Researcher: The target is a CIA30 family protein from Pseudomonadota, with this sequence: MCTQALRYIDDRSHSSLYSSNGNSWRAVSDTVMGGVSRAELHATLVAGKPCLCLSGSVSLENNGGFIQASLDLDEHGLLDATGFSGIQIEVCGNNESYNVHLRTGDTQVVWQSYRYSFTADTNWKTLRIPFADFMPHRIQLGLNTSQLRRIGIVAIGRKMEADICFSRIAVYR

The starting minibinder is: MKEKKYSLKELKRLYELLQKIMKYYDEKRKQGVKKFSDDEYKNALTDEEVKEVRELLGDDTNYSPNSVMYDLIGLAEYFQSQ

The two are predicted to dock like this:
Amino acid sequence: MCTQALRYIDDRSHSSLYSSNGNSWRAVSDTVMGGVSRAELHATLVAGKPCLCLSGSVSLENNGGFIQASLDLDEHGLLDATGFSGIQIEVCGNNESYNVHLRTGDTQVVWQSYRYSFTADTNWKTLRIPFADFMPHRIQLGLNTSQLRRIGIVAIGRKMEADICFSRIAVYR
Amino acid sequence: MKEKKYSLKELKRLYELLQKIMKYYDEKRKQGVKKFSDDEYKNALTDEEVKEVRELLGDDTNYSPNSVMYDLIGLAEYFQSQ
């Protein structure tokens, strides 16, 4: 059995919204609910690092208040991250607060998730987020790392300008 | 995703109730209110609406501004995926 320090979810080997895992990143906003937040997600280079940038404006008007970049974590099912300690993400942004949201095989209703909040520094940083640090939302089960379904990078909860870029994403040991 | 557990009608009703709560919070924030008690959301709804939202989400749920917004993200992801 091969033990790896990292298993990449997206190694940014494609210069597109396509992740190396075979799925495509999607921008999600509150417009599907009548909100007026606007989200753009595009592939680019920032300080020489291939990345995706989520940009736009978050507005609370019309009962909105978020934008999100979302990726399914396995092409046909659930990502089994058993034996890994957490999510590693290379990020830079505009010194605003953002969330990482995880969905699993146990998040059976649309409003259940596990969440972690962070500030996106203006310089590139590598964040290591232990699975244990994710906080459950409307679910009593602990985070089951054998059944990871989806990751979201989220700007939420207040009027703000979103500008966050993220590069390689992996599970780490 | 288990959208089959809830009908489209139930999801739209939940969305409507959560929007009433968020609209109430937004109005209070514009008035300068910065902190909300655990029961504050009840002021946004009738007694029957409180019963409805609790039946849909579960009796022991947090309805703070952040928690309600997390619910709305889940609904948005679902609607966008349809």

Modeller: All the structures and binding effects here are predicted by computation, not measured.

Researcher: The binder's Ala76 rests against target Met33 and Phe66. True or false: Ala76Ile strengthens predicted binding.

Modeller: False; predicted binding gets far weaker, so Ala76 stays. The candidate cannot be placed reliably on the target, leaving its contacts unknown. A branched side chain may simply be too bulky here.

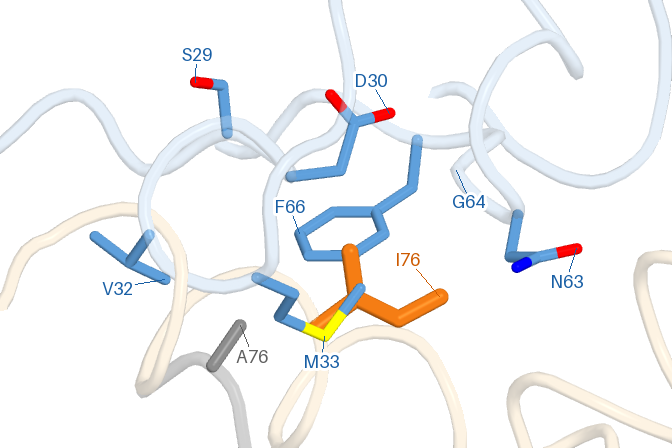
Ala76Ile overlaid on the earlier pose, with the old side chain gray, the new one orange, and target residues including Met33 and Phe66 blue. The close-ups each come from a single predicted structure, whose polar contacts are dashed; only those that persist from model to model count as bonds in the text.

Researcher: Binder Met69 lies against target Gly64, Gly65 and Ile156, while binder Gln80 meets target Val28 and hydrogen-bonds to the Ala27 backbone. Gain, loss or no change from Met69Asn with Gln80Ser?

Modeller: No real change is predicted, so neither is kept. Asn69 retains only target Ile156, and Ser80 hydrogen-bonds to target Arg26. New contacts, including a hydrogen bond from binder Glu77 to target Ser70, may offset those lost.

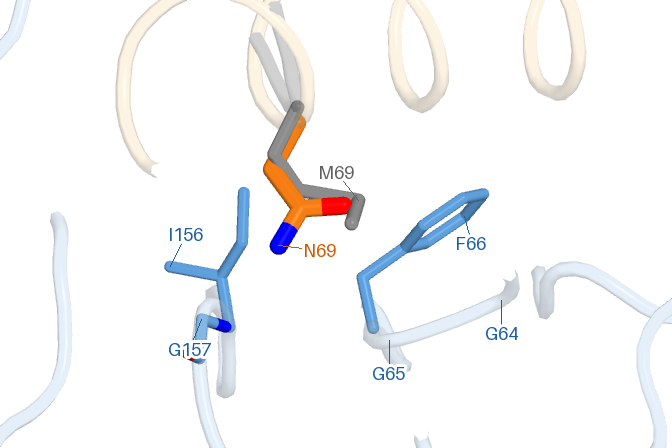
Met69Asn beside target Gly64, Gly65 and Ile156.

Researcher: Binder Lys2, in a loop, grazes target Gln108. Would swapping in Lys2Val be an upgrade for binding?

Modeller: No, the prediction is more of a wash, and the baseline stands. Valine finds no lasting contact, which suggests this position contributes little.

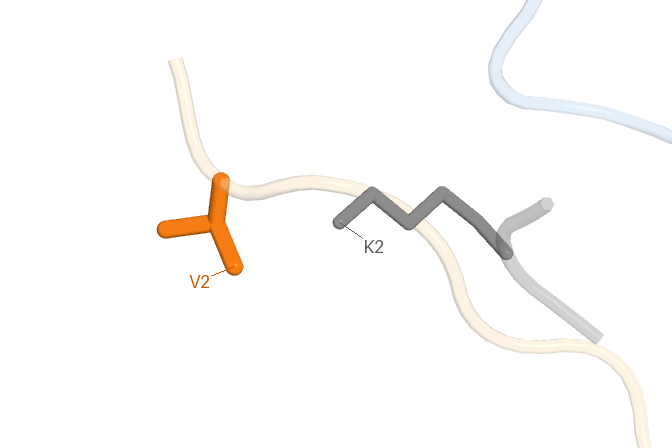
Lys2Val, with the old binder overlaid on the new pose and no target residue near enough to draw.

Researcher: Binder Asp71 touches target Trp111, hydrogen-bonds to His137 and forms a salt bridge with Arg138. Binder Glu77 hydrogen-bonds to target Gln68 and pairs with Arg103 and Arg150. Does Asp71Ser with Glu77Ala gain affinity?

Modeller: No, the pair reduces predicted affinity and is dropped. Ser71 still touches target Trp111 and hydrogen-bonds to His137 and Arg138, but Ala77 only skims target Gln68. Removing negative charges opposite arginines probably hurts, though the replacements cannot be judged separately.

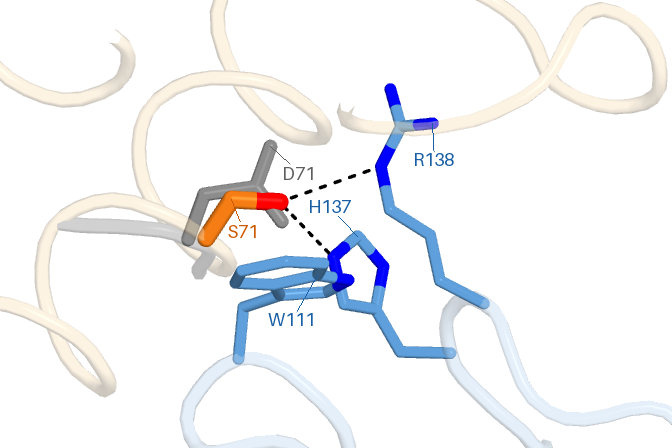
Asp71Ser among target Trp111, His137 and Arg138.

Researcher: The binder's loop residue Asn62 makes a backbone hydrogen bond to target Arg138, and binder Phe79 brushes target Val32. True or false: Asn62Leu with Phe79Gln makes a weaker binder.

Modeller: True, it is predicted to be weaker, and both are discarded. Gln79 still brushes Val32, but Leu62 lacks the hydrogen bond, and binder Leu57 also loses target Arg138. A looser hold on that arginine could be responsible, although Gln79 may contribute.

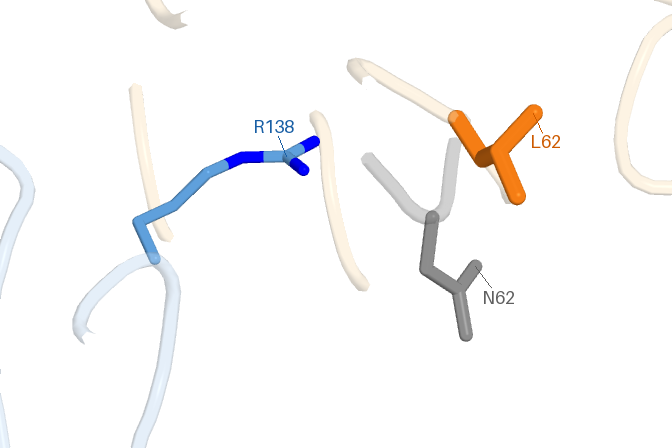
Asn62Leu near target Arg138.

Researcher: In the same binder loop, Tyr63 has only glancing contact with target Arg138. Where does Tyr63Trp land relative to the baseline?

Modeller: Below it in the predictions, so tyrosine stays. Tryptophan engages Arg138 no more closely, and binder Ala76 loses target Met33. The local contacts don't explain the decline.

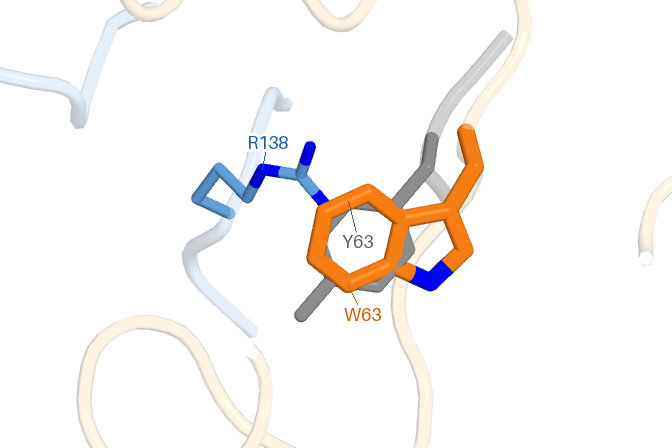
Tyr63Trp near target Arg138.

Researcher: Lys23, in the binder's first helix, just reaches target Asn63, and Leu56, in its third, just reaches target Trp111. True or false: Lys23Arg with Leu56Met strengthens binding.

Modeller: True, predicted binding improves, and both enter the baseline. Arg23 hydrogen-bonds to Asn63 and Met56 settles against Trp111, although binder Ala76 loses target Met33. Arginine offers more hydrogen-bond donors, and flexible methionine suits an aromatic face, so either could account for the gain.

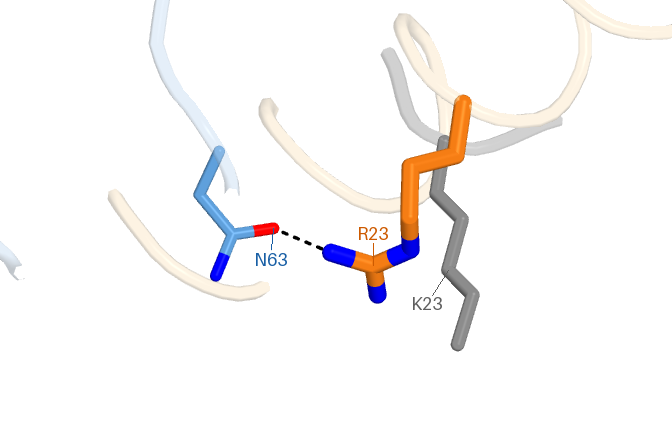
Lys23Arg beside target Asn63.

Researcher: In this baseline, Leu72 on the binder's fourth helix lightly touches target Phe66. Gain, loss or no change from Leu72Met?

Modeller: A predicted gain, and it carries forward. Met72 only grazes target Asn63 and Phe66, while binder Glu3 gains a salt bridge with target Arg149. An unbranched side chain might let the helix sit more comfortably, but these contacts give no clear explanation.

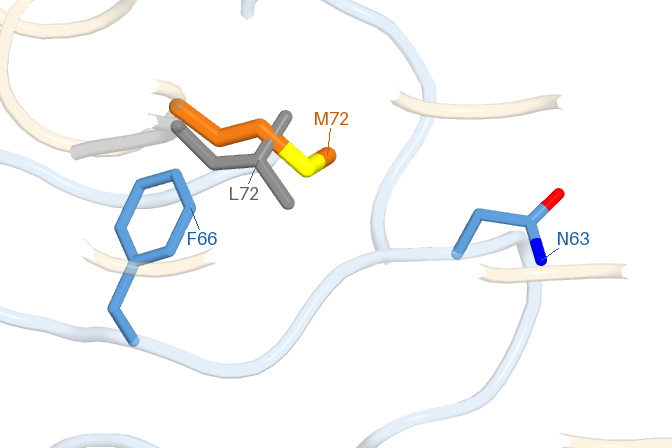
Leu72Met with target Asn63 and Phe66.

Researcher: Binder Gln19 leans on target Asn63, and binder Met69 covers target Gly64, Gly65, Phe66 and Ile156. Suppose someone swaps in Gln19Thr and Met69Thr. Is that an upgrade?

Modeller: No, a predicted downgrade, so neither stays. Thr19 keeps its contact, but Thr69 leaves the glycines, and binder Ile73 loses target Gln68 and Val154. The Asn69 candidate also leaves the glycines without a net penalty, so threonine's branching, the disturbance around Ile73 or Thr19 may matter more.

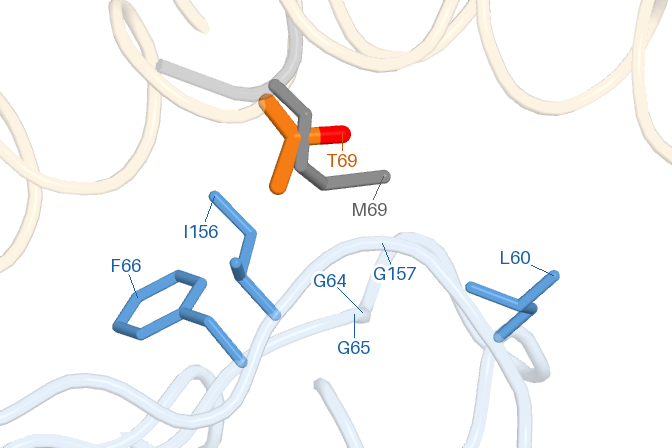
Met69Thr near target Gly64, Gly65, Phe66 and Ile156.

Researcher: Binder Ile73 nestles among target Phe66, Gln68, Val154 and Ile156, while binder Ser81 has no stable partner. Does Ile73Leu with Ser81Glu gain affinity?

Modeller: Yes, computed affinity improves, and both join the baseline. Leu73 meets the same residues, and Glu81 forms salt bridges with target Arg26 and Arg150. Other contacts shift, with binder Glu77 losing target Arg26 and binder Glu3 losing target Arg149. Better charge pairing is a plausible reason, but leucine's shape may also help.

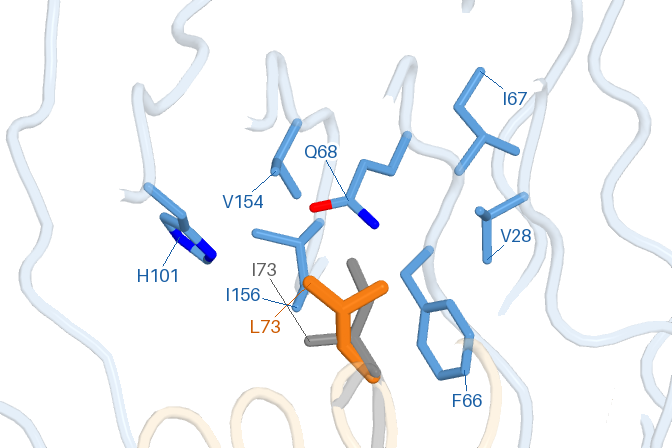
Ile73Leu among target Phe66, Gln68, Val154 and Ile156.

Researcher: Binder Asp71 still touches target Trp111, hydrogen-bonds to His137 and pairs with Arg138. True or false: Asp71Tyr makes a weaker binder.

Modeller: True, it is predicted to be far weaker, so aspartate remains. Tyrosine lies against target Trp111 and Arg138 but makes neither the hydrogen bond nor the salt bridge. Binder Met56 and Asn62 lose their contacts too. This site appears to favor a compact acid over a large ring.

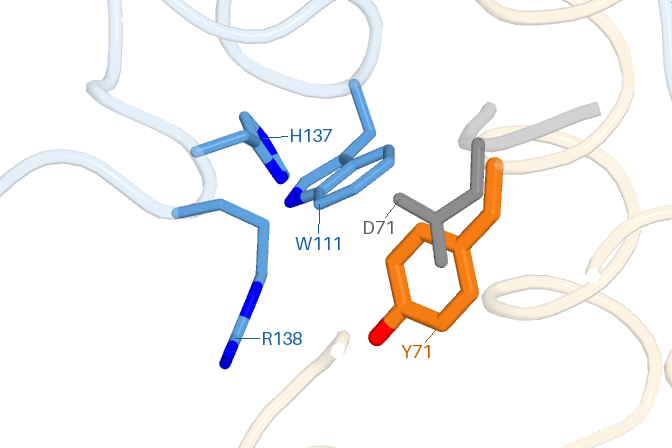
Asp71Tyr among target Trp111, His137 and Arg138.

Researcher: Binder Arg23 rests on target Asn63 and hydrogen-bonds to it. Where does the reversal Arg23Lys land relative to the baseline?

Modeller: On par in predicted binding, and Arg23 stays. Lysine hardly reaches Asn63, so that hydrogen bond seems dispensable. This points to Met56 as the likelier source of their joint gain, though the baseline now differs elsewhere.

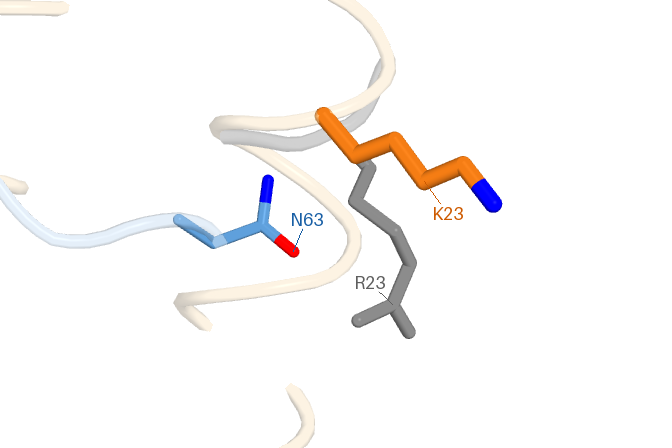
Arg23Lys beside target Asn63.

Researcher: Binder Leu14, in the first helix, touches target Trp111, and binder Leu73 sits against target Phe66, Gln68, Val154 and Ile156. True or false: Leu14Phe with Leu73Pro strengthens binding.

Modeller: False; modelled binding gets much weaker, and both are dropped. Phe14 keeps Trp111. Pro73 makes a backbone hydrogen bond to target Gln68 but loses Val154, and binder Arg23 leaves target Asn63. Proline probably distorts the main binding helix, although the larger Phe14 could share the blame.

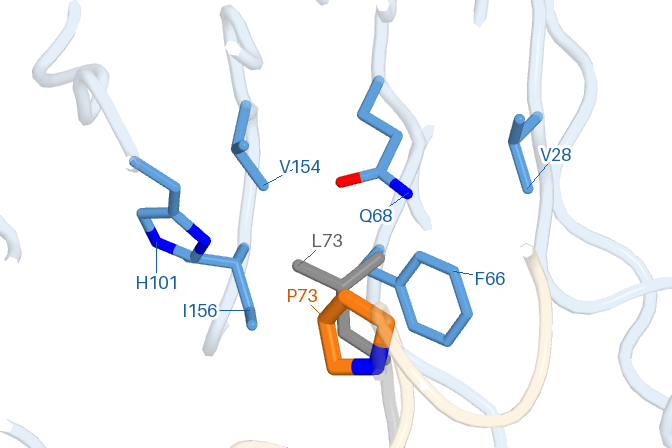
Leu73Pro among target Phe66, Gln68, Val154 and Ile156.

Researcher: The binder's loop residue Glu3 lies along target Val109 and Val110, hydrogen-bonding to the latter's backbone. Binder Asn62 has its backbone bond to target Arg138. Gain, loss or no change from Glu3His with Asn62Ser?

Modeller: Essentially no predicted change, so the baseline holds. His3 touches the valines without the hydrogen bond. Ser62 preserves the bond to Arg138, unlike leucine, perhaps because small polar residues support the loop's shape.

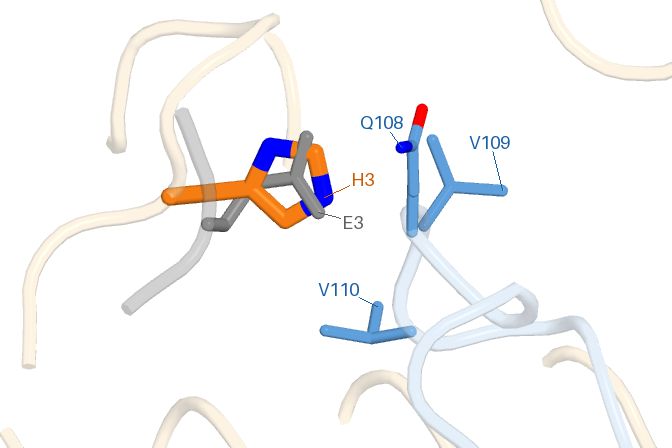
Glu3His beside target Gln108, Val109 and Val110.

Researcher: Binder Met56 rests on target Trp111, and binder Leu73 on target Phe66, Gln68, Val154 and Ile156. Would reverting both, Met56Leu and Leu73Ile, be an upgrade?

Modeller: No, a computed downgrade, so Met56 and Leu73 remain. Leu56 only skims Trp111, and Ile73 misses Val154. At least one of these positions seems sensitive to hydrophobic shape, but the pair doesn't reveal which.

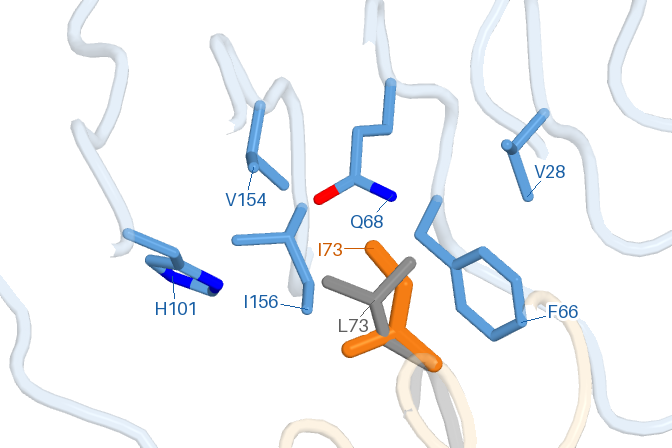
Leu73Ile among target Phe66, Gln68, Val154 and Ile156.

Researcher: Binder Glu3 still contacts target Val109 and Val110. Is Glu3Ser a gain-of-affinity replacement?

Modeller: No, predicted affinity is about the same, and it isn't adopted. Serine makes no persistent target contact, so the glutamate's interactions probably add little.

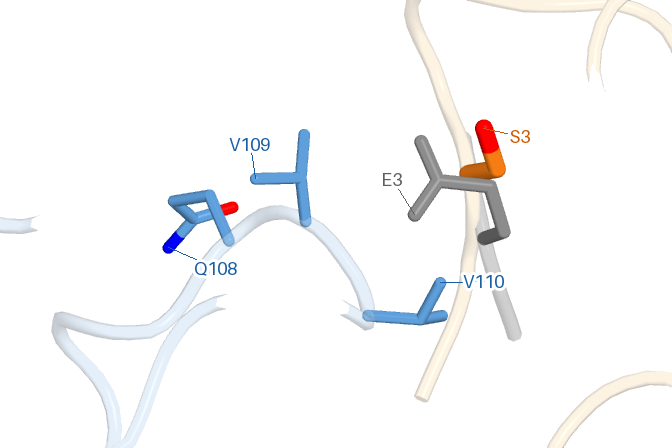
Glu3Ser beside target Gln108, Val109 and Val110.

Researcher: Which design comes out best overall?

Modeller: The one carrying Lys23Arg, Leu56Met, Leu72Met, Ile73Leu and Ser81Glu. It is predicted to bind far better than the starting design, with a confidently modelled interface. Its sequence is: MKEKKYSLKELKRLYELLQKIMRYYDEKRKQGVKKFSDDEYKNALTDEEVKEVREMLGDDTNYSPNSVMYDMLGLAEYFQEQ

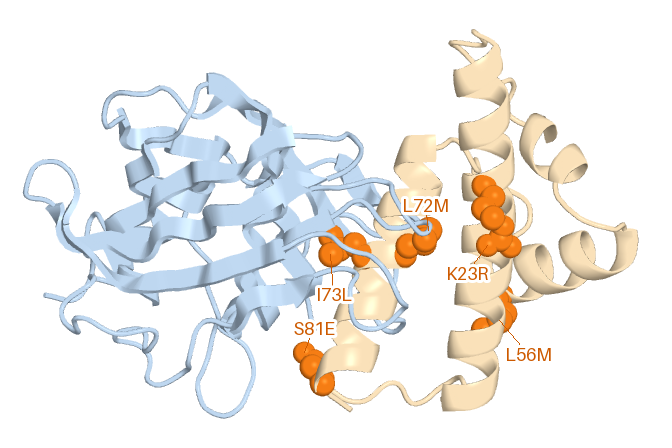
The whole final complex, with the target pale blue, the binder pale orange and the side chains that differ from the start as orange spheres.

Researcher: What does this target want from a binder?

Modeller: The predictions favor an interface carried by the binder's fourth helix, combining well-fitted hydrophobic side chains with acids. Binder Met69, Leu73 and a small Ala76 cover the patch around target Phe66, with methionine preferred over leucine at neighboring position 72. Binder Asp71 suits target His137 and Arg138, and binder Glu77 and Glu81 complement the region around target Arg26 and Arg150. Binder Tyr70 hydrogen-bonds to target Asn99, but its importance is untested.

Beyond that helix, they favor hydrophobic cover for target Trp111, probably helped by binder Met56, and a small polar residue at binder position 62. Binder positions 2, 3 and 23 tolerate the replacements tried. In the binder, the predictions argue against extra bulk at 76, a large ring at 71 and tryptophan at 63. Paired replacements also warn, less directly, against proline in the binding helix and against stripping the acids that face the target's arginines.